# Replacements in a minibinder against a phage tail assembly chaperone

The target is a tail assembly chaperone from unclassified Caudoviricetes, possibly just one domain: MSATETTEVQAQAPEILSREDALAKIFSAKPEHQDTVLFGVAVQLRNPTLEEVLDAQAQEDKKRAAVDMLIRYVFLPNGEKLFGEEHVESLLGLPFGKDLQDIQKAIMKLSGIEVKGDDKSQAEADPA

The starting design is an 89-residue minibinder: MRRLRRLRRRKGMDFYDLLEEAFEELVARNPDVDDVDMFFLSLYFLFHPREFYDLYDDFYDEHGGLYADDEEVFVNFLRYMVDKLRRER

Predicted starting complex, target first:
Amino acid sequence: MSATETTEVQAQAPEILSREDALAKIFSAKPEHQDTVLFGVAVQLRNPTLEEVLDAQAQEDKKRAAVDMLIRYVFLPNGEKLFGEEHVESLLGLPFGKDLQDIQKAIMKLSGIEVKGDDKSQAEADPA
Amino acid sequence: MRRLRRLRRRKGMDFYDLLEEAFEELVARNPDVDDVDMFFLSLYFLFHPREFYDLYDDFYDEHGGLYADDEEVFVNFLRYMVDKLRRER
């Protein structure tokens, strides 16, 4: 079995960068985002950082998980997080209904576990 | 090989669409199941996707032979998950 990953992004002919340029490009990477609406307010959904993903996997409190979904994924269009730790009680007080269900659906689609465009990479799970 | 990934690929659906389709069937059969159940089920998957897949594999291995096809297995798995998440609330 080979755990070998082809590590380079194979968009087109990828440019070979100096170490400094490669680091700068990788560390400036920006998340995919999606514009939507929450309770009539224009917001932007963005995928969380690696640290946030790891922290979420350690969280076992379900009320906190619902709040964390909103804190971690919801931003102002300018890229600032809309919600923070000071808003936990207010977030728990939000009315349950279509607005929360719709934002969860949008978050689930943004977070997408499987990239549809790389179906040709299905052989990676079982390399010969 | 993860059984849920196989089902998703066969149907050509992302997970949330697959979940929504199966949940509609679950609600049709079980009037006590509601949108709150769907919300917490989706939330569980969002933060524990590996565990969700593993639980389905376990459910499939233990109970899958009781059902006519993989779609039926998944609907009944969602009932199992709803009951599980209710006990943990």

The site is mostly helical. The binder's third helix lays Phe39, Leu43, Leu46 and Phe47 across a largely nonpolar target surface that includes Ala65, Met69, Tyr73, Leu100 and Met108. Around it, charged binder residues pair with the target's Lys62, Lys105, Lys109 and Glu114.

Every statement about binding comes from a prediction of the interface, so structures and outcomes alike are computed, not measured. Each round is compared with the parent sequence, the best design up to that point.

## Round 1: Ser42His and Leu46Trp

Q: Should I prioritize Ser42His with Leu46Trp when choosing binders to make?

A: No, predicted binding falls sharply. In the parent sequence, Ser42 rests against the target's Gln104, and Leu46 nestles among its Met69, Tyr73, Ile107 and Met108. The variant cannot be placed reliably on the target. Crowding by the larger side chains is plausible, but neither can be blamed alone.

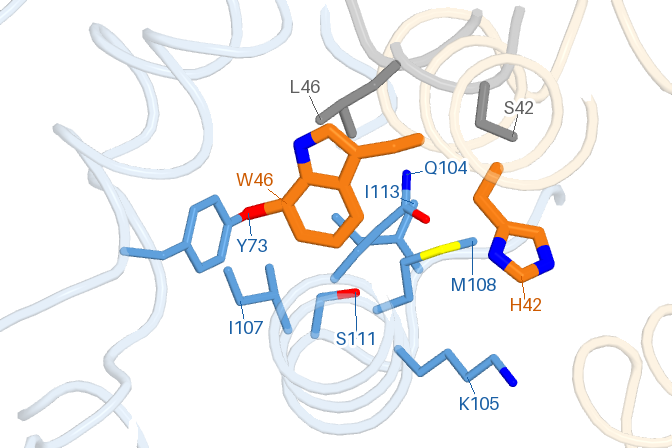
Ser42His and Leu46Trp near the target's Tyr73, Gln104, Ile107 and Met108, with old side chains gray, new ones orange and target residues blue. Each close-up shows one of several predicted models, with close polar atoms joined by dashes; only those that persist from model to model count as bonds in the text.

## Round 2: Phe47Trp and Leu85Glu

Q: Are Phe47Trp and Leu85Glu together expected to increase affinity?

A: Yes, an increase is expected, and both enter the parent sequence. Trp47 keeps phenylalanine's contacts with the target's Ala56, Ala65 and Met69 and reaches its Asp68 and Tyr73. It also makes a backbone hydrogen bond with target Gln57 and another hydrogen bond to the backbone of Ala65. Position 85 only grazes target Lys62 either way. The larger ring, with its hydrogen-bond donor, seems the likelier cause, though it is not tested alone.

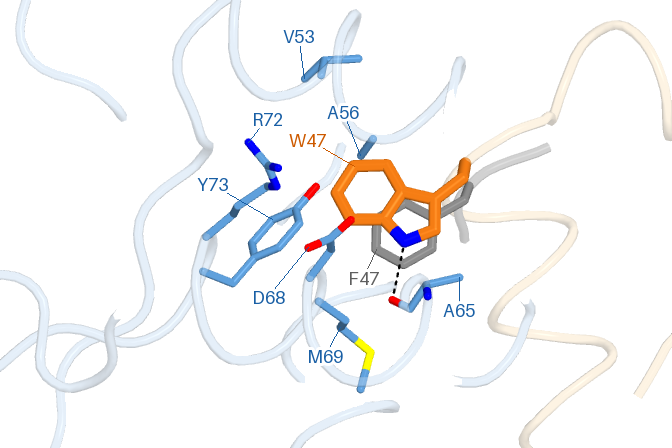
Phe47Trp among the target's Ala56, Ala65, Asp68, Met69 and Tyr73.

## Round 3: Met38Gln

Q: What's the binding verdict on Met38Gln?

A: Indifferent, with no real predicted change, so the parent sequence stays. Both side chains merely brush the target's Gln104, which may be why polarity matters little here. The binder's Phe39 loses touch with target Leu100 at no apparent cost.

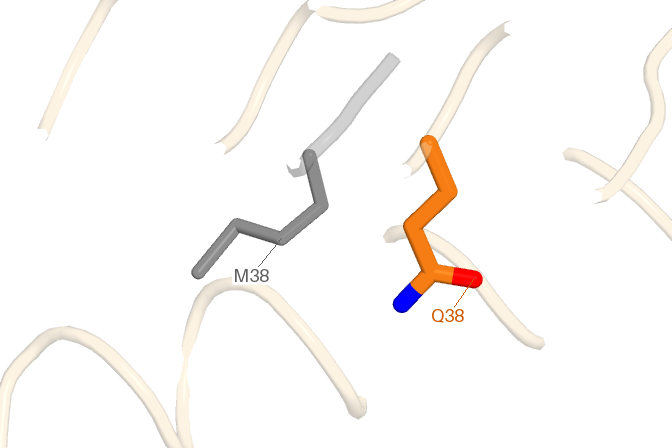
Met38Gln, with no target residue close enough to be drawn.

## Round 4: Phe45Tyr

Q: Does Phe45Tyr improve binding, or is it a liability?

A: Neither; it is predicted to be neutral and is not kept. Phe45 touches the target's Met108 and Ile113, whereas tyrosine holds only Met108. The binder's Phe15 also comes to meet Met108, perhaps offsetting the loss.

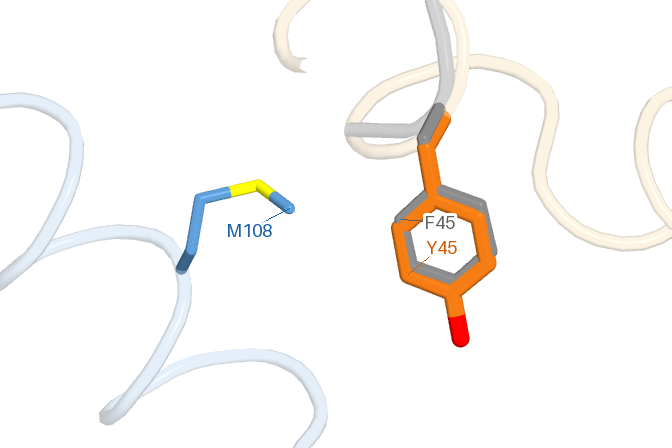
Phe45Tyr beside the target's Met108, with the old binder laid onto the new pose.

## Round 5: Leu43Tyr

Q: I only have budget for variants that improve binding. Does Leu43Tyr qualify?

A: It doesn't; predicted binding drops steeply. Leu43 fits against the target's Ala65, Ala66 and Met69. Tyrosine keeps the alanines and hydrogen bonds to the backbone of target Lys62, but loses Met69. A long, polar-tipped ring appears a poor substitute for compact nonpolar packing.

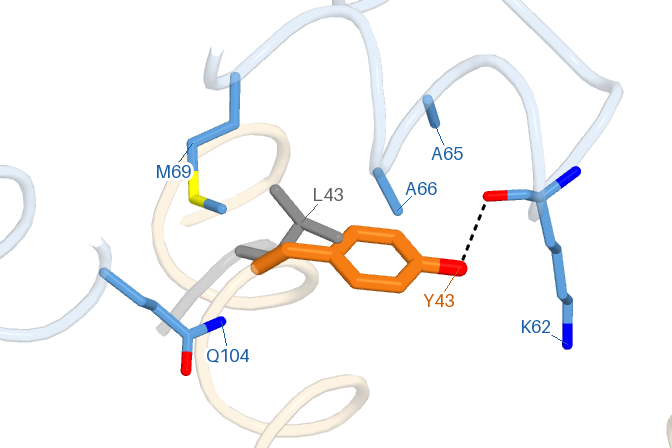
Leu43Tyr near the target's Lys62, Ala65, Ala66 and Met69.

## Round 6: Asp35Val

Q: How does Asp35Val affect affinity for the target?

A: Predicted affinity decreases, so Asp35 stays. Both residues lie against the target's Gln101. The binder's Phe39 loses target Leu100, but that also happens harmlessly in round 3, so the contacts leave the decline unexplained. A polar side chain may simply suit the neighboring glutamine better.

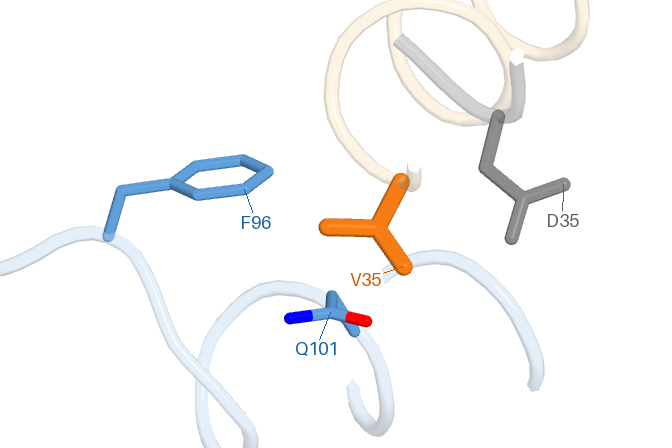
Asp35Val beside the target's Phe96 and Gln101.

## Round 7: Phe39Met

Q: Does Phe39Met deserve priority among the binders to make?

A: No, modelled binding is much weaker. Phe39 spans the target's Met69, Phe96, Leu100 and Gln104. Methionine retains only the Phe96 contact and the backbone hydrogen bond with Gln104, while the binder's Leu43 slips off target Ala65. A flexible chain probably cannot fill this space as a broad ring does.

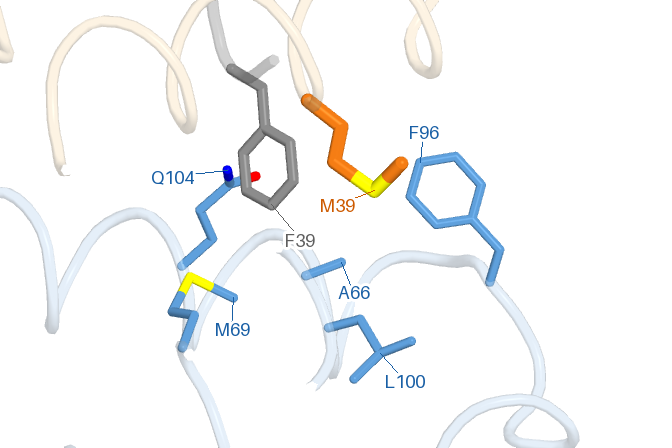
Phe39Met among the target's Met69, Phe96, Leu100 and Gln104.

## Round 8: Phe45Trp

Q: Is Phe45Trp expected to raise the binder's affinity?

A: No change is expected, and Phe45 remains. Like tyrosine, tryptophan keeps the target's Met108 and gives up its Ile113. Elsewhere, the binder's Glu85 gains a backbone hydrogen bond with target Lys62. Position 45 seems to accept various aromatic rings without rewarding extra size.

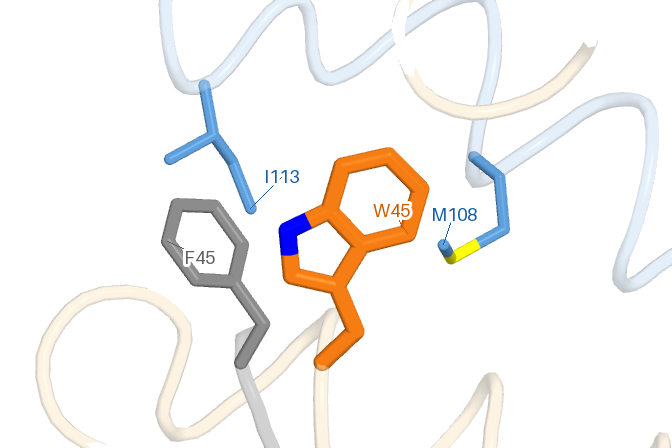
Phe45Trp beside the target's Met108 and Ile113.

## Round 9: Glu20Val

Q: What's the verdict on Glu20Val?

A: Unfavorable, with weaker predicted binding, so it is set aside. Glu20 forms a salt bridge with the target's Lys105, while the short, uncharged valine makes no lasting contact. Losing that charge pair is the likely cost.

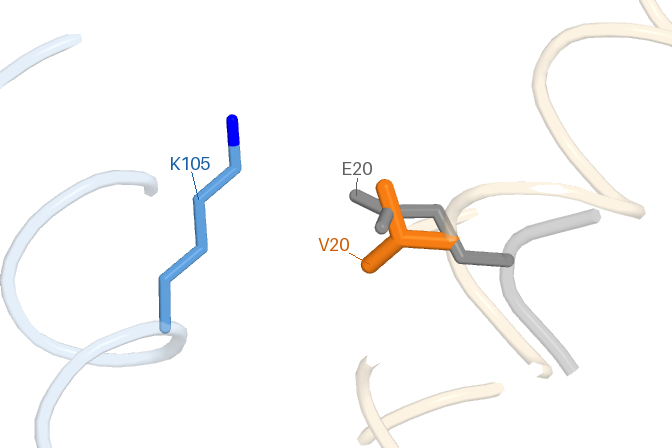
Glu20Val near the target's Lys105.

## Round 10: Glu88Asp

Q: Is Glu88Asp a help or a liability?

A: Neither; modelled binding holds level and the parent sequence stands. Glu88 lies along the target's Lys62 and forms a salt bridge with it. Aspartate has the same charge but a shorter reach, and scarcely meets the lysine. This bridge appears to contribute little.

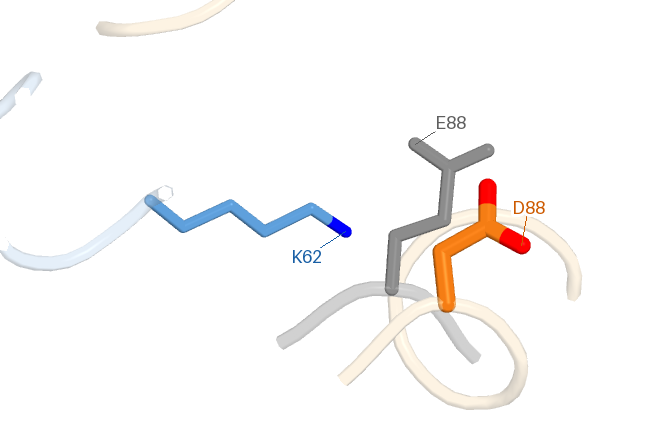
Glu88Asp near the target's Lys62.

## Round 11: Met13Phe and Leu46Gly

Q: With a budget only for improved binders, does Met13Phe with Leu46Gly qualify?

A: It doesn't; predicted binding falls a long way, and no trustworthy bound arrangement emerges. Met13, in a binder loop, has no stable target contact to lose. Glycine at 46 removes the side chain that meets the target's Met69, Tyr73, Ile107 and Met108, and may loosen the helix. That makes it the likelier culprit, though the pairing prevents certainty.

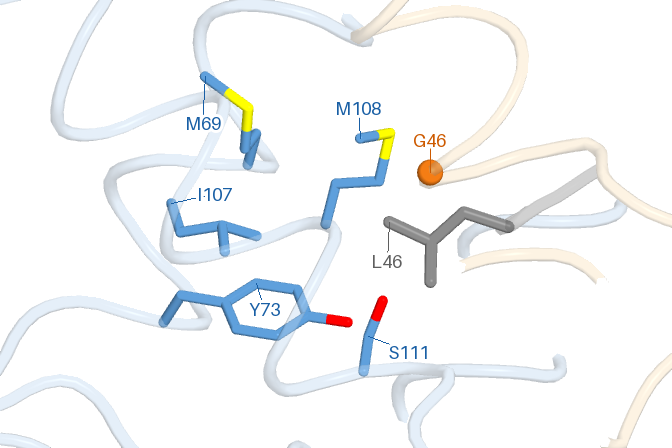
Leu46Gly beside the target's Met69, Tyr73, Ile107 and Met108.

## Round 12: Tyr16Ser

Q: What does Tyr16Ser do to affinity?

A: It has no discernible predicted effect and is not adopted. Tyr16 leans on the target's Lys105 and Met108, and serine still touches Met108. The ring's contact with the lysine seems dispensable.

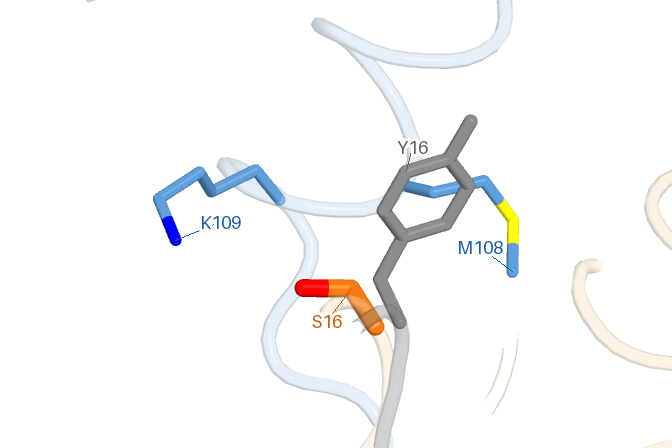
Tyr16Ser near the target's Met108 and Lys109, with the old binder laid onto the new pose.

## Round 13: Tyr16Trp and Asp35Tyr

Q: Should I prioritize Tyr16Trp with Asp35Tyr?

A: No, computed binding falls heavily. Trp16 preserves the contacts with the target's Lys105 and Met108, while Tyr35 leaves target Gln101 for Phe96. The binder's Trp47 loses target Asp68, and its Glu85 settles against target Lys62. Round 6 makes the removal of Asp35 a suspect, but the two effects cannot be separated.

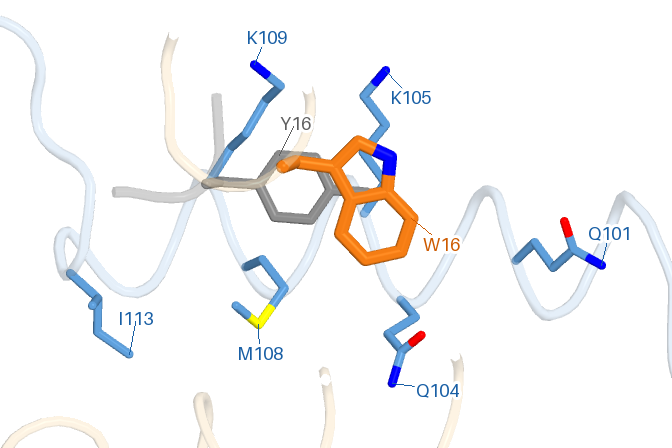
Tyr16Trp near the target's Lys105, Met108 and Lys109.

## Round 14: Arg8Met

Q: Is Arg8Met expected to increase affinity?

A: Yes, a gain is expected, and it joins the parent sequence. Arg8 pairs with the target's Glu114 in the starting design but has no consistent contact by this round. Methionine lies against Glu114. The binder's Asp14 also moves against target Lys109, its Phe15 meets target Met108, and its Asp35 hydrogen bonds to target Gln101. The benefit may come from this wider settling.

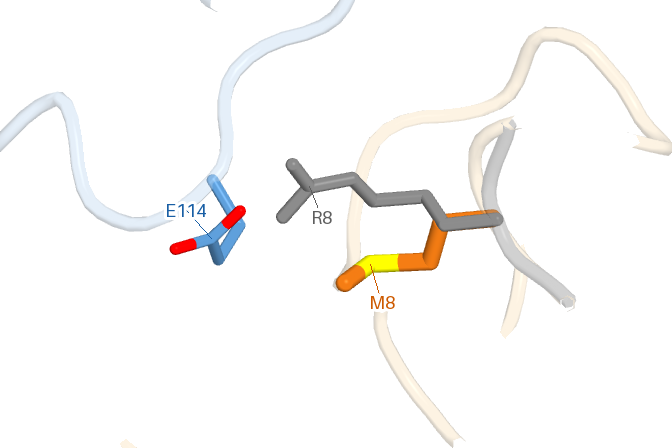
Arg8Met beside the target's Glu114, with the old binder laid onto the new pose.

## Round 15: Ser42Ala

Q: What's the binding verdict on Ser42Ala?

A: Favorable, with stronger predicted binding, so it is carried forward. Both residues touch the target's Gln104. Elsewhere, the binder's Met8 leaves target Glu114, and its Asp14 loses packing with target Lys109 and approaches the like-charged Glu114. These shifts do not explain a gain. Alanine may help by favoring the helix and sparing a hydroxyl from burial.

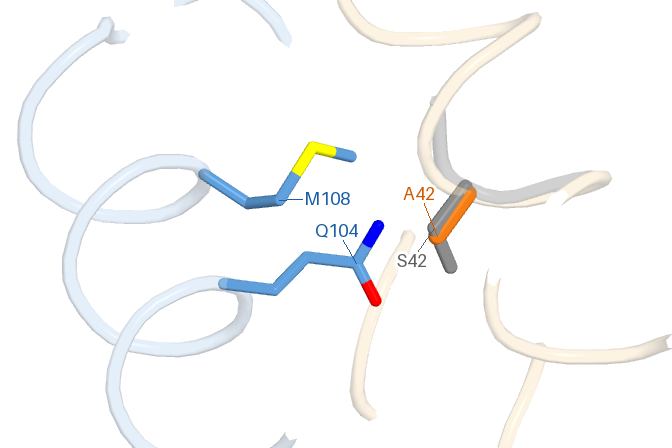
Ser42Ala beside the target's Gln104 and Met108.

## Round 16: Glu88Ala

Q: Does Glu88Ala improve binding or harm it?

A: Neither, in the prediction, so Glu88 stays. Alanine gives up the salt bridge with the target's Lys62 and only skims that residue. Together with round 10, this suggests the bridge is optional.

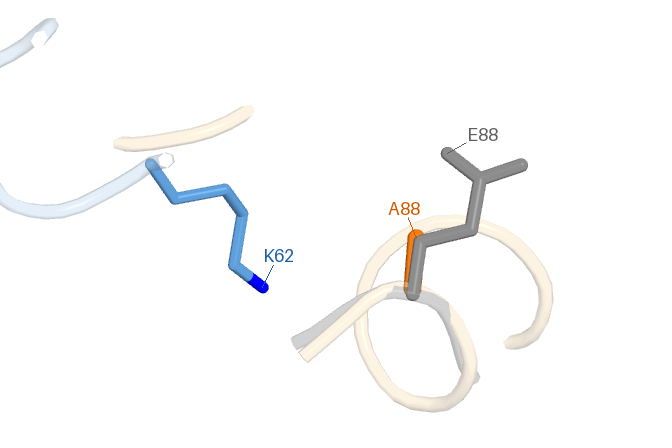
Glu88Ala near the target's Lys62.

## Round 17: Asp14Gly

Q: I can only afford variants that bind better. Does Asp14Gly make the cut?

A: It doesn't; predicted binding is flat. Asp14 forms a salt bridge with the target's Lys109 and touches its Lys116, but also presses against its negative Glu114. Glycine keeps just a faint contact with Glu114, while the binder's Leu46 gains target Ile113. The lost attraction and relieved repulsion may roughly cancel.

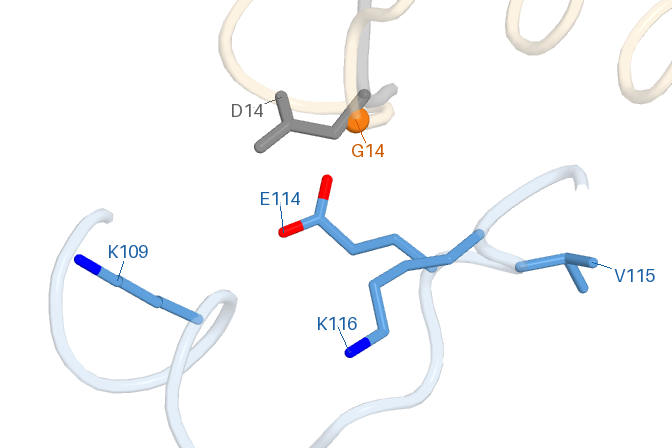
Asp14Gly near the target's Lys109, Glu114 and Lys116.

## Round 18: Ala42Pro

Q: What effect does Ala42Pro have on affinity?

A: Predicted affinity decreases greatly, so Ala42 remains. Proline keeps the contact with the target's Gln104 and adds its Met108, and the binder's Trp47 gains packing against target Ala65. Added contacts do not account for the loss. Proline lacks a backbone NH and probably strains the helix that carries the main nonpolar residues.

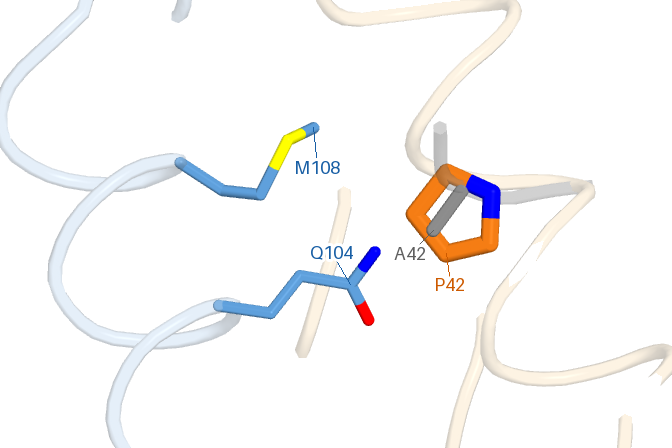
Ala42Pro beside the target's Gln104 and Met108.

## Round 19: Val36Gln

Q: Should Val36Gln go high on my list to make?

A: There is no particular reason; predicted binding is unchanged and the parent sequence stays. Glutamine meets the target's Phe96 just as valine does, suggesting that this spot tolerates a polar side chain. The binder's Asp14 draws away from target Glu114 without evident benefit.

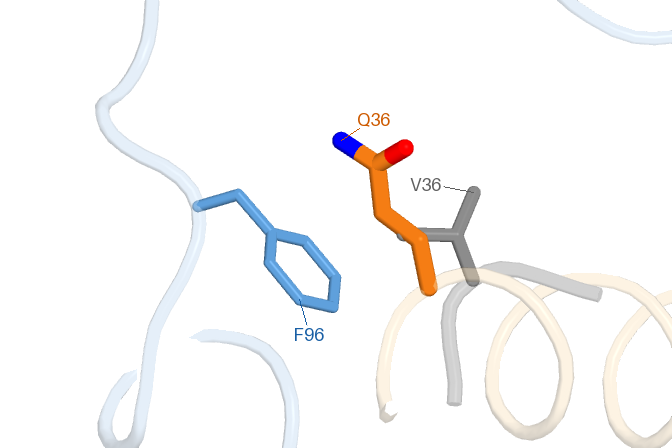
Val36Gln beside the target's Phe96.

## The final design

The best design is the one from round 15: MRRLRRLMRRKGMDFYDLLEEAFEELVARNPDVDDVDMFFLALYFLWHPREFYDLYDDFYDEHGGLYADDEEVFVNFLRYMVDKERRER

It carries Arg8Met, Ser42Ala, Phe47Trp and Leu85Glu. It is predicted to bind far better than the starting design, and its interface is modelled with confidence.

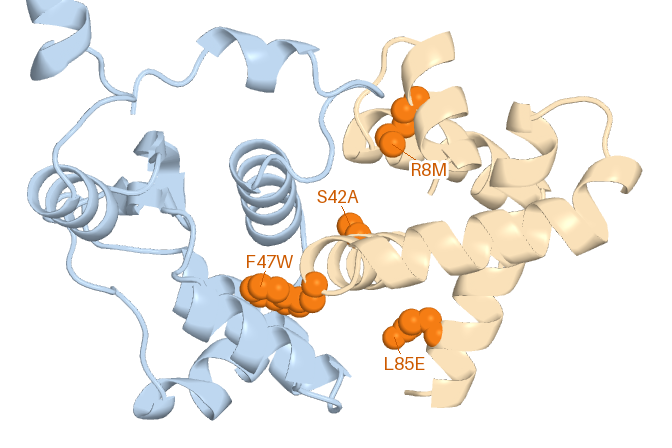
The final complex, with the target pale blue, the binder pale orange and side chains that differ from the start as orange spheres.

## What this target wants from a binder

The predictions favor an unbroken third helix with closely fitted nonpolar side chains. Binder position 39 prefers phenylalanine, spanning the target's Met69, Phe96 and Leu100, and position 43 prefers leucine against its Ala65, Ala66 and Met69. Leu46 and Trp47 also appear to carry the interface near target Tyr73, although both are changed only alongside other replacements. Position 42 does best with a small, helix-forming alanine.

Around this core, the predictions favor glutamate at binder position 20 to pair with target Lys105, aspartate at 35 beside target Gln101, and methionine over arginine at 8. Binder positions 14, 16, 36, 38, 45 and 88 tolerate the single replacements tried, so their contacts, even the salt bridges, seem less important.

The predictions argue against proline at 42, methionine at 39, tyrosine at 43 and valine at 20 or 35, and suggest caution about either enlarging or removing the side chain at 46.